Side-chain chemistry at the interface of a minibinder and a DUF218 domain

The site considered here asks a binder to satisfy charged groups of both signs right beside a stretch of aliphatic and aromatic side chains. Covering the nonpolar surface releases water, but any charge buried along the way needs a partner in return. The target is a DUF218 domain-containing protein from Granulibacter bethesdensis, and the binder is a 72-residue minibinder. All structures and binding effects are computed rather than measured, and may be mistaken.

Target sequence: MTHPSPRPGQRPCIVIFGAAVHPGGIPSPTLRRRVEAAHALGQTIPDVLFMPTGGVGRHGPAEAEIMRRLLLTLGVSDAAILMEPTGTDTLSSAKAVAALLREDGACHAPVFVATSRYHMGRCVTLLRLAGIAASAGIAPDFRASGEWKWWLRDWLAWPYDVMLMTVWRLNQLMTCSRHSTTG

Starting binder sequence: MSIDFDAFKKDEDYQRIADIFDDPNADGDGKSRQDAERAANFLLFLASLSGDPGVVRSVLKNFADLVEKLKQ

The predicted pose of the binder on its target:
């Protein structure tokens, strides 16, 4: 067995957006379902890289770390996992994932999103605004009690996030333009 | 605009709205307080276009009251 680098952006990737971690590092049912769905999708994709994203919420450890542990338990090799453990919200997670996917140049491999149904549109949109050609990969086949408030939140948050990401992209392009003279 | 956005984030009714979307004990997407605040921030932004702090307070209160009633 070799010790390959993760090669983000060069191999098919499943980005898994985090959810609540309960006291004692216990994954919420939603977090567990997202990981299990992502794993099922990954079984159909040769050479897939899993990218769990999410930092420390109300309870540690980071959501990405809990998702990594779940993936390892499901039999995924650690070499096929690249954590993004710093995201504090959906917007920051999308930015951080996009940066990792471009670490070795342009991202040209497929990027799939694994998240709950109510959250999919926002996650895919934010990654696309960050410059990643992301698409919906898989959502768990389950509806949680009280899901209407998460749909409402995402609908209200979407326009605000689009505004923020657009400003960030414009600033990034100006900053990138200043630094690109070395190329 | 004369609306102090950061001051209104401390408003009781703003916090009530953010609390609805920030349920750390529920089976749901309770990832972070900042993510829960996104919805409240959009409402605050829209209300702030009025330029009238009284309108902003009324919008926040009425929305918080409505959603809490629906939660029950």
């Amino acid at each position: 067995m070799t010790h390959p680098s993760p090669r983000p952006g060069q191999r098919p990737c499943i980005v898994i957006f985090g959810a609540a971690v309960h006291p004692g590092g216990i994954p919420s049912p939603t977090l567990r379902r997202r990981v299990e769905a992502a794993h099922a999708l990954g079984q159909t994709i040769p050479d897939v890289l899993f990218m769990p994203t999410g930092g420390v919420g109300r309870h540690g450890p980071a959501e990405a770390e809990i998702m990594r542990r779940l993936l390892l338990t499901l039999g995924v090799s650690d070499a096929a996992i690249l954590m993004e453990p710093t995201g504090t919200d959906t917007l920051s997670s999308a930015k951080a994932v996009a940066a990792l996917l471009r670490e070795d140049g342009a991202c040209h491999a497929p990027v799939f999103v694994a998240t709950s149904r109510y959250h999919m549109g926002r996650c895919v949109t934010l990654l696309r605004l960050a410059g990643i050609a992301a698409s919906a990969g898989i959502a768990p086949d389950f509806r949680a009690s009280g899901e209407w408030k998460w749909w409402l939140r995402d609908w209200l948050a979407w326009p605000y996030d689009v505004m923020l990401m657009t400003v960030w992209r414009l600033n990034q392009l100006m900053t990138c333009s200043r630094h690109s003279t070395t190329g | 605009m004369s609306i102090d956005f950061d001051a209104f984030k401390k408003d009781e009714d703003y916090q009530r709205i953010a609390d609805i979307f920030d349920d750390p004990n529920a089976d749901g997407d309770g990832k972070s307080r900042q993510d829960a605040e996104r919805a409240a921030n959009f409402l605050l932004f829209l209300a702030s276009l009025s330029g009238d702090p009284g309108v902003v307070r009324s919008v926040l209160k009425n929305f918080a009251d409505l959603v809490e009633k629906l939660k029950q």

Each round mutates the running best, initially the starting binder, and is compared with it. Mutations always refer to the binder.

Round 1 introduces p.Leu43Asn in the binder's third helix, where the leucine rests against target Leu156. The variant shows reduced predicted binding and is set aside. No reliable complex emerges, so the asparagine's contacts are unknown. A polar amide is probably a poor substitute for hydrocarbon in these surroundings.

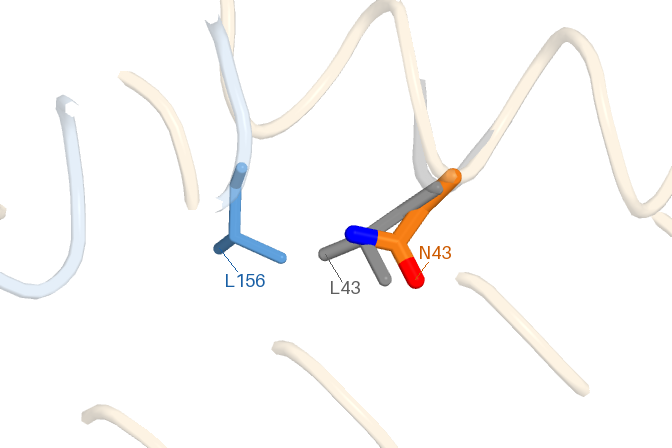
Close-up of p.Leu43Asn with target Leu156, showing the old side chain in gray, the new one in orange and the target in blue. Here and below, any dashes link polar atoms that lie close in one sampled model; the text goes by what most predictions agree on, which may be fewer bonds.

Round 2 makes p.Gln34Arg near the start of the same helix, where the glutamine hydrogen-bonds to target Thr88. The model estimates that this greatly boosts binding, and the variant becomes the running best. The arginine keeps the hydrogen bond and also lies against target Thr88 and Asp89, although binder Asp35 loses its salt bridge to target Arg153. The gain plausibly comes from a longer side chain that covers more of this target loop and brings positive charge near Asp89.

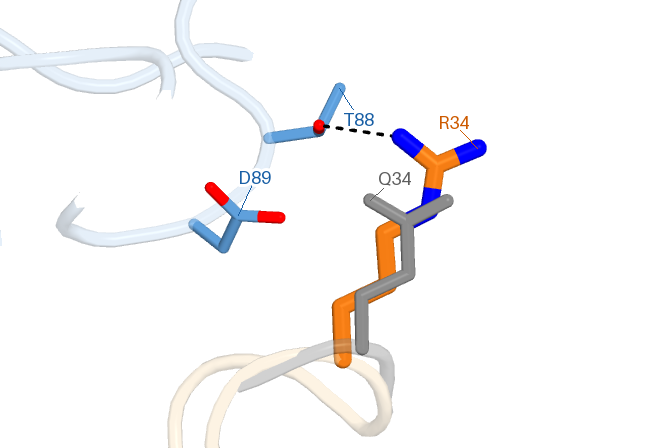
Close-up of p.Gln34Arg with target Thr88 and Asp89.

Round 3 combines p.Phe21Leu and p.Ser50Thr. Phe21, in the binder's second helix, contacts target Lys149, Leu152, Arg153 and Leu156, while Ser50, in the third, has no persistent partner on the target. Against the running best, the variant loses on predicted affinity and is dropped. Leu21 no longer reaches target Leu156, and Thr50 remains away from the interface. Loss of the ring's reach is the likelier cause, but the two mutations are not tested apart.

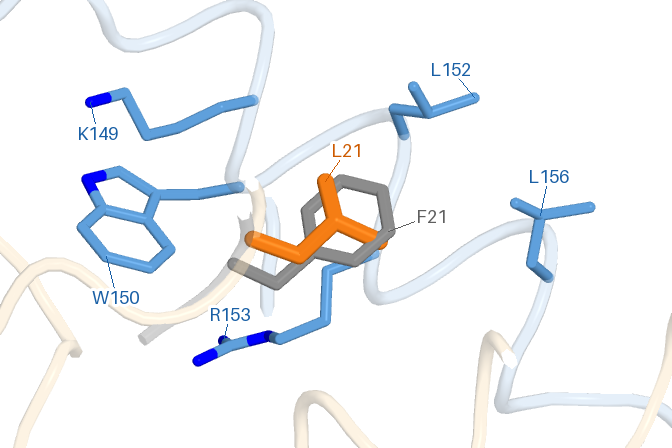
Close-up of p.Phe21Leu with target Lys149, Trp150, Leu152, Arg153 and Leu156.

Round 4 places p.Val67Lys in the binder's fourth helix, where the valine sits against target Trp148 and Leu152. Once it is introduced, the design is predicted to become a much weaker binder, so valine stays. The lysine makes no lasting target contact, and binder Lys71 also leaves target Trp148. A salt bridge appears between binder Arg34 and target Asp89, but it apparently cannot offset the cost of putting a charge at a hydrophobic contact.

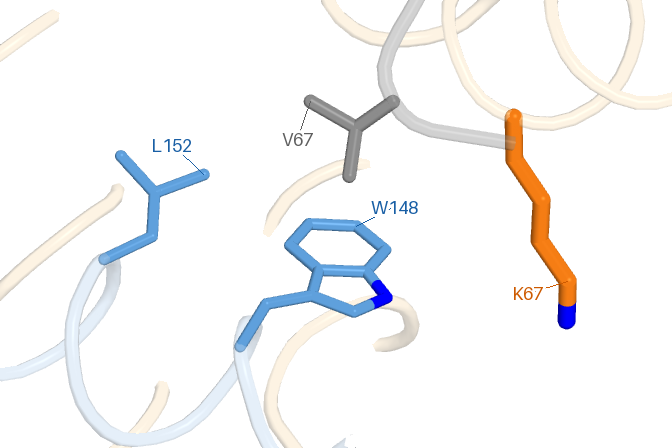
Close-up of p.Val67Lys with target Trp148 and Leu152.

Round 5 tests p.Asn25Gln in the loop between the binder's second and third helices, at a residue with no consistent target contact. Following this mutation, the binder is expected to bind less tightly, and it is not kept. The glutamine only grazes target His22. Further along the loop, binder Asp27 loses a hydrogen bond to target Thr30, and binder Asp29 loses its salt bridge to target Arg34 and its backbone hydrogen bond to target Arg153. Asparagine may therefore help shape the loop that presents these aspartates.

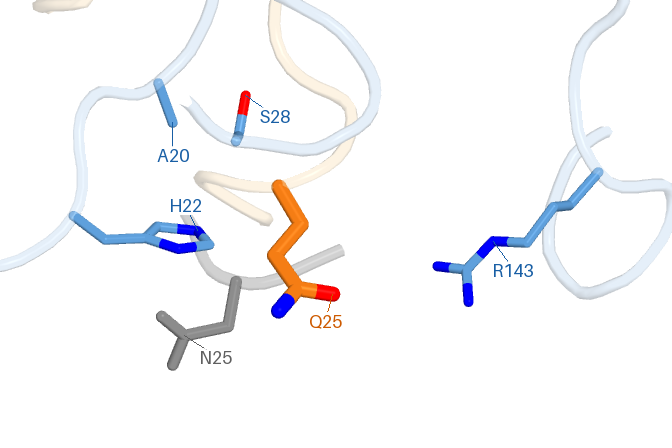
Close-up of p.Asn25Gln with target Ala20, His22, Ser28 and Arg143, with the old binder laid onto the new pose.

Round 6 applies p.Arg38Gln in the third helix. This arginine forms salt bridges with target Asp89 and Asp161 and lies along target Ala157, Tyr160 and Leu164, but it is also near the positive charge of target Arg122. Modeling suggests that the binder roughly retains its affinity, and the running best is unchanged. The glutamine still touches target Ala157 and Tyr160 and hydrogen-bonds to Asp161. The salt bridges thus seem to bring little net benefit, perhaps because repulsion and the cost of shedding water cancel them.

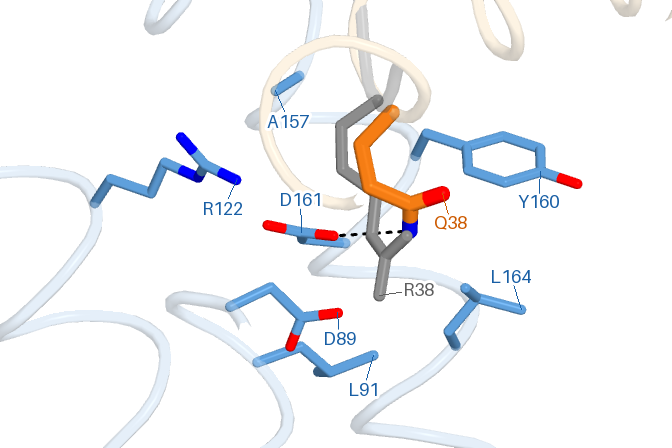
Close-up of p.Arg38Gln with target Asp89, Arg122, Ala157, Tyr160, Asp161 and Leu164.

Round 7 introduces p.Asp35Arg, also in the third helix. The aspartate touches target Asp89, hydrogen-bonds to both the backbone and side chain of target Thr90, and pairs with target Arg122. The variant shows sharply reduced predicted binding and is discarded. The model cannot place it with confidence. Arginine presumably fails to accept the hydrogen bonds that a compact carboxylate does, and it would turn attraction to Arg122 into repulsion.

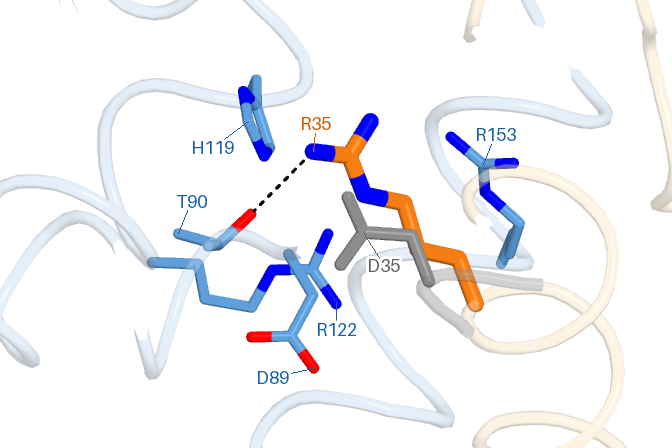
Close-up of p.Asp35Arg with target Asp89, Thr90, His119, Arg122 and Arg153.

Round 8 pairs p.Arg34Ala with p.Arg38Trp. Binder Arg34 engages target Thr88 and Asp89, and binder Arg38 bridges target Asp89 and Asp161 while resting on Ala157, Tyr160 and Leu164. The model estimates that the pair greatly diminishes binding, and neither is carried forward. No dependable binding geometry is found. Alanine would forfeit the contacts associated with the gain in round 2, and a rigid indole may crowd position 38, but their shares of the loss cannot be separated.

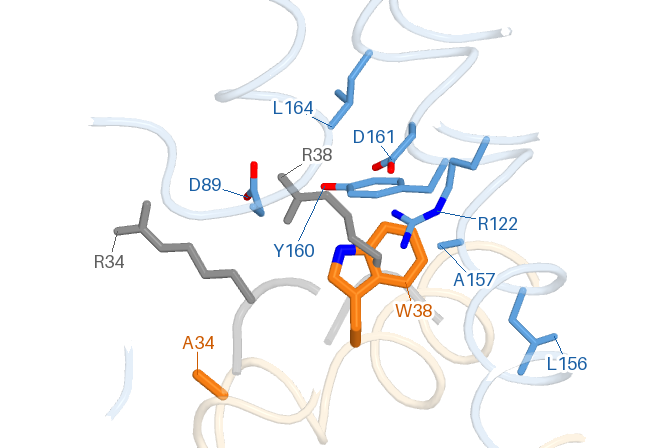
Close-up of p.Arg38Trp and p.Arg34Ala with target Asp89, Arg122, Leu156, Ala157, Tyr160, Asp161 and Leu164.

Round 9 combines p.Arg38Ala and p.Phe45Met, both in the third helix. Arg38 has the salt bridges and packing just described, with target Arg122 nearby, and Phe45 touches target Met163. The variant wins on predicted affinity against the running best and replaces it. Ala38 contacts only target Ala157, which binder Ala39 now reaches too, and Met45 keeps the contact with Met163. Binder Asp35 also comes near the like charge of target Asp161. A small residue at 38 may let the helix settle closer, or the flexible methionine may fit better; this round alone cannot tell.

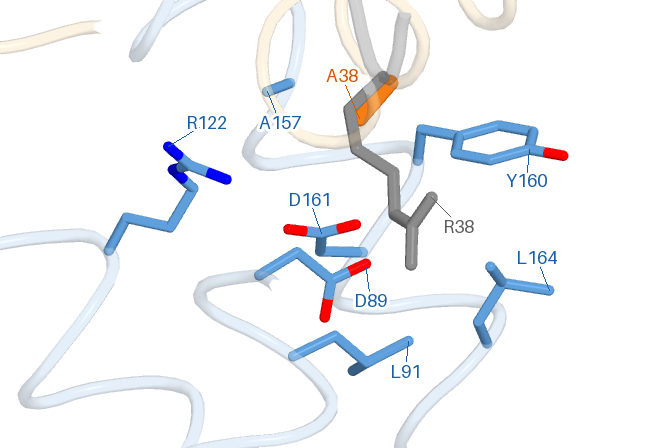
Close-up of p.Arg38Ala with target Asp89, Arg122, Ala157, Tyr160, Asp161 and Leu164.

Round 10 makes p.Phe21Glu, replacing the ring that spans target Lys149, Leu152, Arg153 and Leu156. With this mutation, the design becomes a far weaker binder in the model, and phenylalanine is retained. No trustworthy complex is obtained. The nearby lysine and arginine might seem to invite an acid, but their long stems and the leucines probably form a nonpolar bed that needs a large hydrophobic residue, in keeping with round 3.

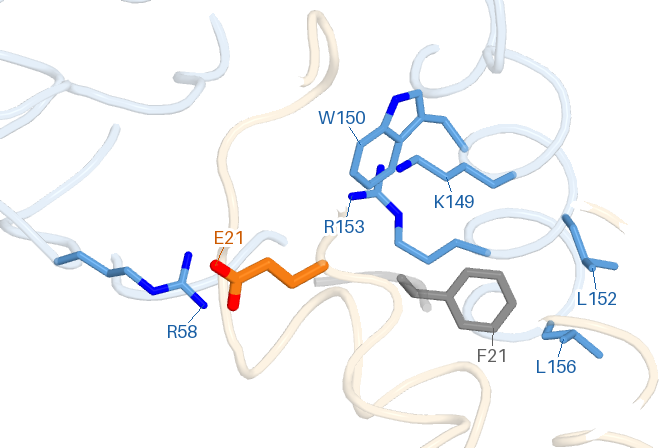
Close-up of p.Phe21Glu with target Arg58, Lys149, Trp150, Leu152, Arg153 and Leu156, with the variant laid onto the earlier design's pose.

Round 11 tests p.Lys31Gln in the binder loop, where the lysine lies against target Gly18, Ala19 and Glu63 and forms a salt bridge with the last. The variant is expected to bind about as tightly as the running best, which stands. The glutamine touches target Ala20 instead, and the backbone of binder Asp27 gains a hydrogen bond to target Thr30. Either the salt bridge contributes little or the new contacts make up for it.

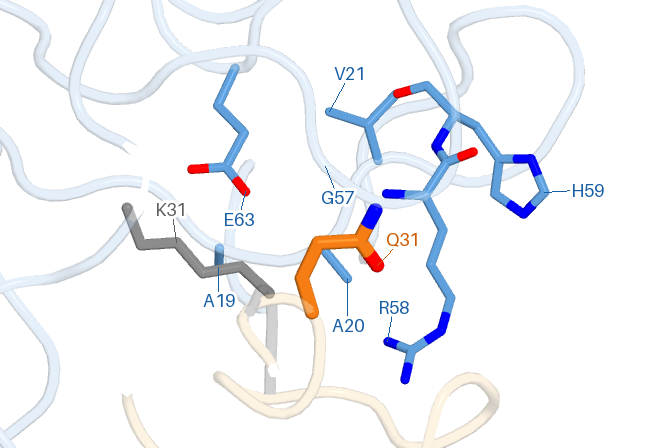
Close-up of p.Lys31Gln with target Ala19, Ala20, Arg58 and Glu63.

Round 12 brings together p.Phe42Gly and p.Val67Leu. Phe42, in the third helix, covers target Leu156 and Pro159, and Val67 meets target Trp148 and Leu152. Modeling suggests that the binder loses a great deal of affinity, and both mutations are dropped. Gly42 only skims target Leu156 and Tyr160, Leu67 scarcely reaches the valine's partners, and binder Phe21 loses target Leu156. New contacts elsewhere, including binder Phe5 against target Tyr160, do not compensate. Glycine likely leaves a cavity and loosens the helix, though the leucine may share responsibility.

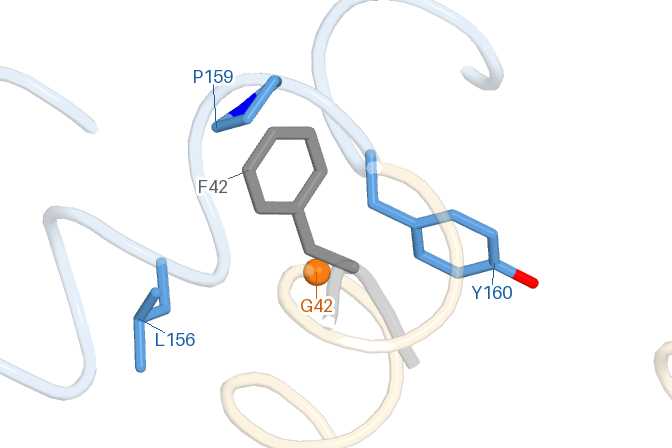
Close-up of p.Phe42Gly with target Leu156, Pro159 and Tyr160.

Round 13 introduces p.Leu43Gln at a leucine that, in the current running best, has no sustained target contact. The variant shows greatly reduced predicted binding and is rejected. The glutamine brushes target Leu156, binder Ala39 loses target Ala157, and binder Asp29 nears the like charge of target Asp154, while binder Lys31 gains a backbone hydrogen bond with target Arg58. Since both amides tried here fare poorly, Leu43 probably supports the binder's own hydrophobic packing and so positions its neighbors.

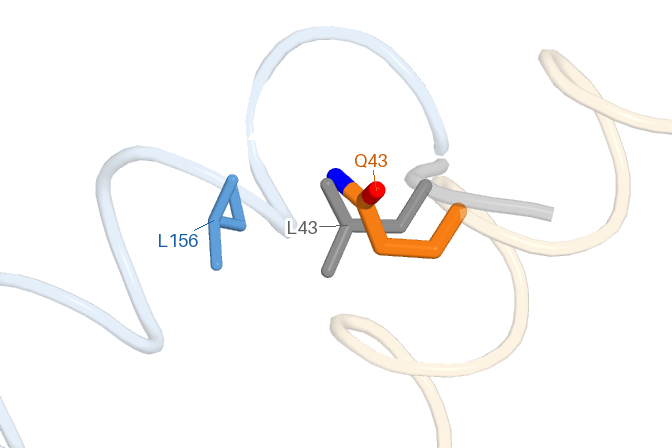
Close-up of p.Leu43Gln with target Leu156.

Round 14 makes p.Ala39Tyr in the third helix, where the methyl group nestles among target Arg153, Leu156 and Ala157. The model estimates that binding is severely diminished, so alanine stays. The variant has no well-defined placement on the target. The binder and target helices probably approach too closely here to admit an aromatic ring.

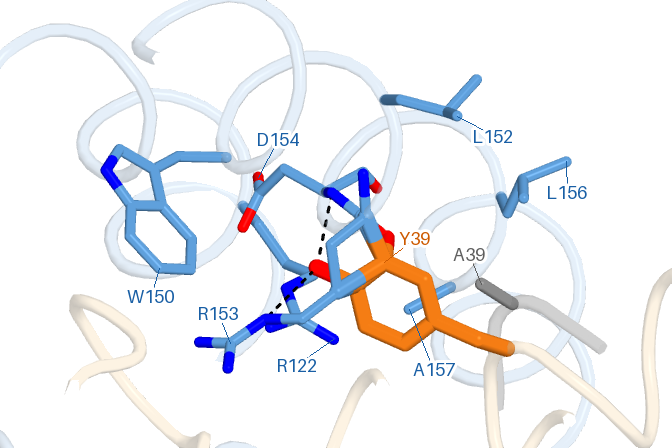
Close-up of p.Ala39Tyr with target Arg122, Trp150, Arg153, Leu156 and Ala157.

Round 15 applies p.Ala26Leu to a binder loop residue with no regular target contact. Against the running best, the variant essentially ties on predicted affinity and is not adopted. The leucine also finds no stable partner, which suggests that extra hydrocarbon here simply goes unused.

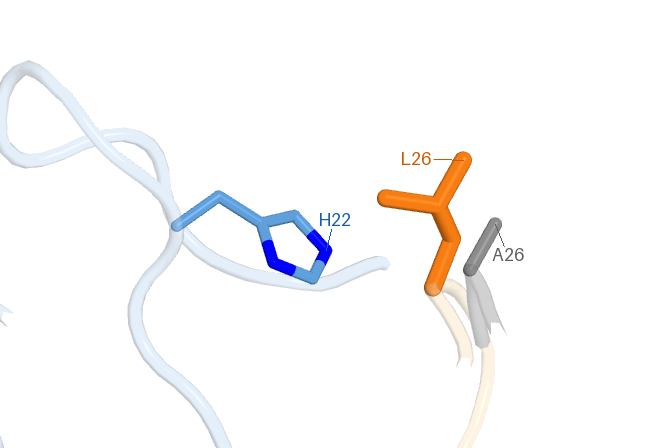
Close-up of p.Ala26Leu with target His22.

Round 16 applies p.Ala26Ser to the same unengaged alanine. Once it is introduced, the design is predicted to be a tighter binder, and it becomes the running best. The serine touches target Trp150, and the backbone of binder Asp27 gains hydrogen bonds to target Ser28 and Thr30, although binder Asp29 gives up its salt bridges to target Arg34 and Arg153. A small polar residue may favor a loop conformation with better backbone pairing, which neither alanine nor leucine encourages.

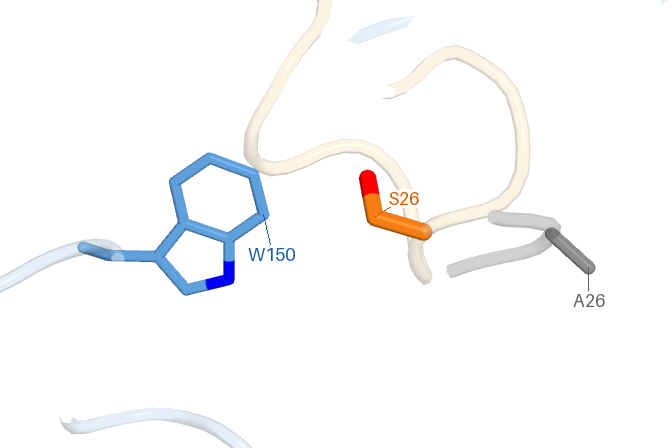
Close-up of p.Ala26Ser with target Trp150, with the old binder laid onto the new pose.

Round 17 makes p.Ala38Arg, restoring the original residue where alanine touches only target Ala157. Following this mutation, the binder is expected to bind less tightly, and alanine is kept. The arginine regains its salt bridges to target Asp89 and Asp161, and both it and binder Met45 touch target Tyr160. However, binder Asp27 loses backbone hydrogen bonds to target Ser28 and Thr30, and binder Asp29 loses one to Thr30. The long side chain may shift the binder at the loop's expense. This single change supports alanine over arginine in this background, while the contribution of Met45 remains unresolved.

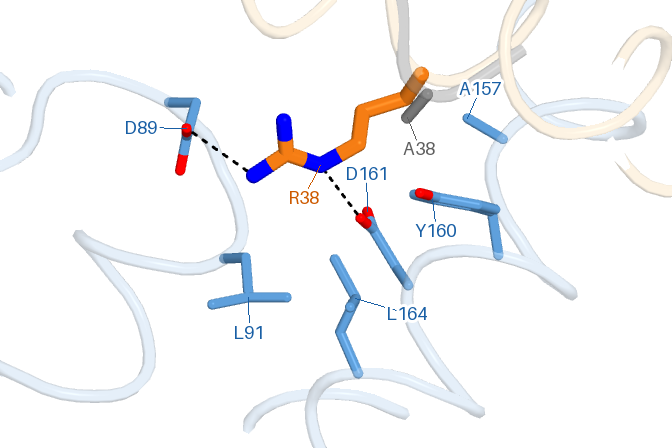
Close-up of p.Ala38Arg with target Asp89, Leu91, Ala157, Tyr160, Asp161 and Leu164.

The best design overall is that of round 16, carrying p.Ala26Ser, p.Gln34Arg, p.Arg38Ala and p.Phe45Met. Its interface is modeled with confidence, and its predicted binding is far better than that of the starting binder.

Final binder sequence: MSIDFDAFKKDEDYQRIADIFDDPNSDGDGKSRRDAEAAANFLLMLASLSGDPGVVRSVLKNFADLVEKLKQ

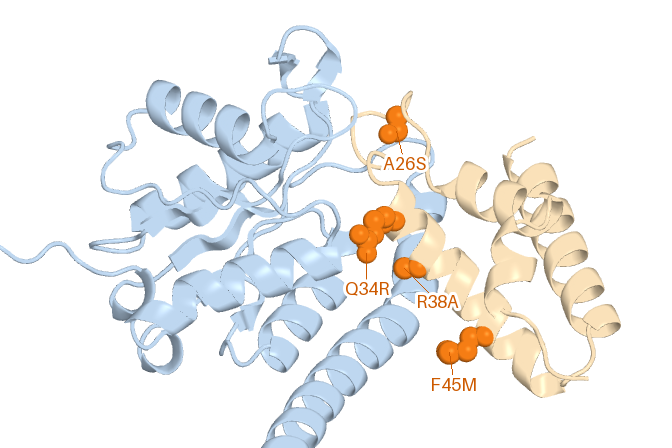
The whole final complex, with the target in pale blue, the binder in pale orange and the side chains that differ from the start as orange spheres.

For this target, the predictions favor a hydrophobic face over Trp148, Leu152, Leu156 and Pro159, supplied by binder Phe21, Val67 and probably Phe42, with Leu43 as nonpolar support. They favor small residues at binder positions 38 and 39, opposite target Ala157. In the polar region, they favor aspartate at 35 for target Thr90 and Arg122, and arginine at 34 for target Thr88 and Asp89. In the binder loop, Asn25 and Ser26 appear to help Asp27 and Asp29 meet the target around Thr30, while position 31 accepts lysine or glutamine.

The predictions argue against charge at binder positions 21 and 67, amides at 43, bulk at 39 and charge reversal at 35. They also give no reason to add a salt bridge for its own sake, since close fit and well-placed hydrogen bonds can matter more on this surface.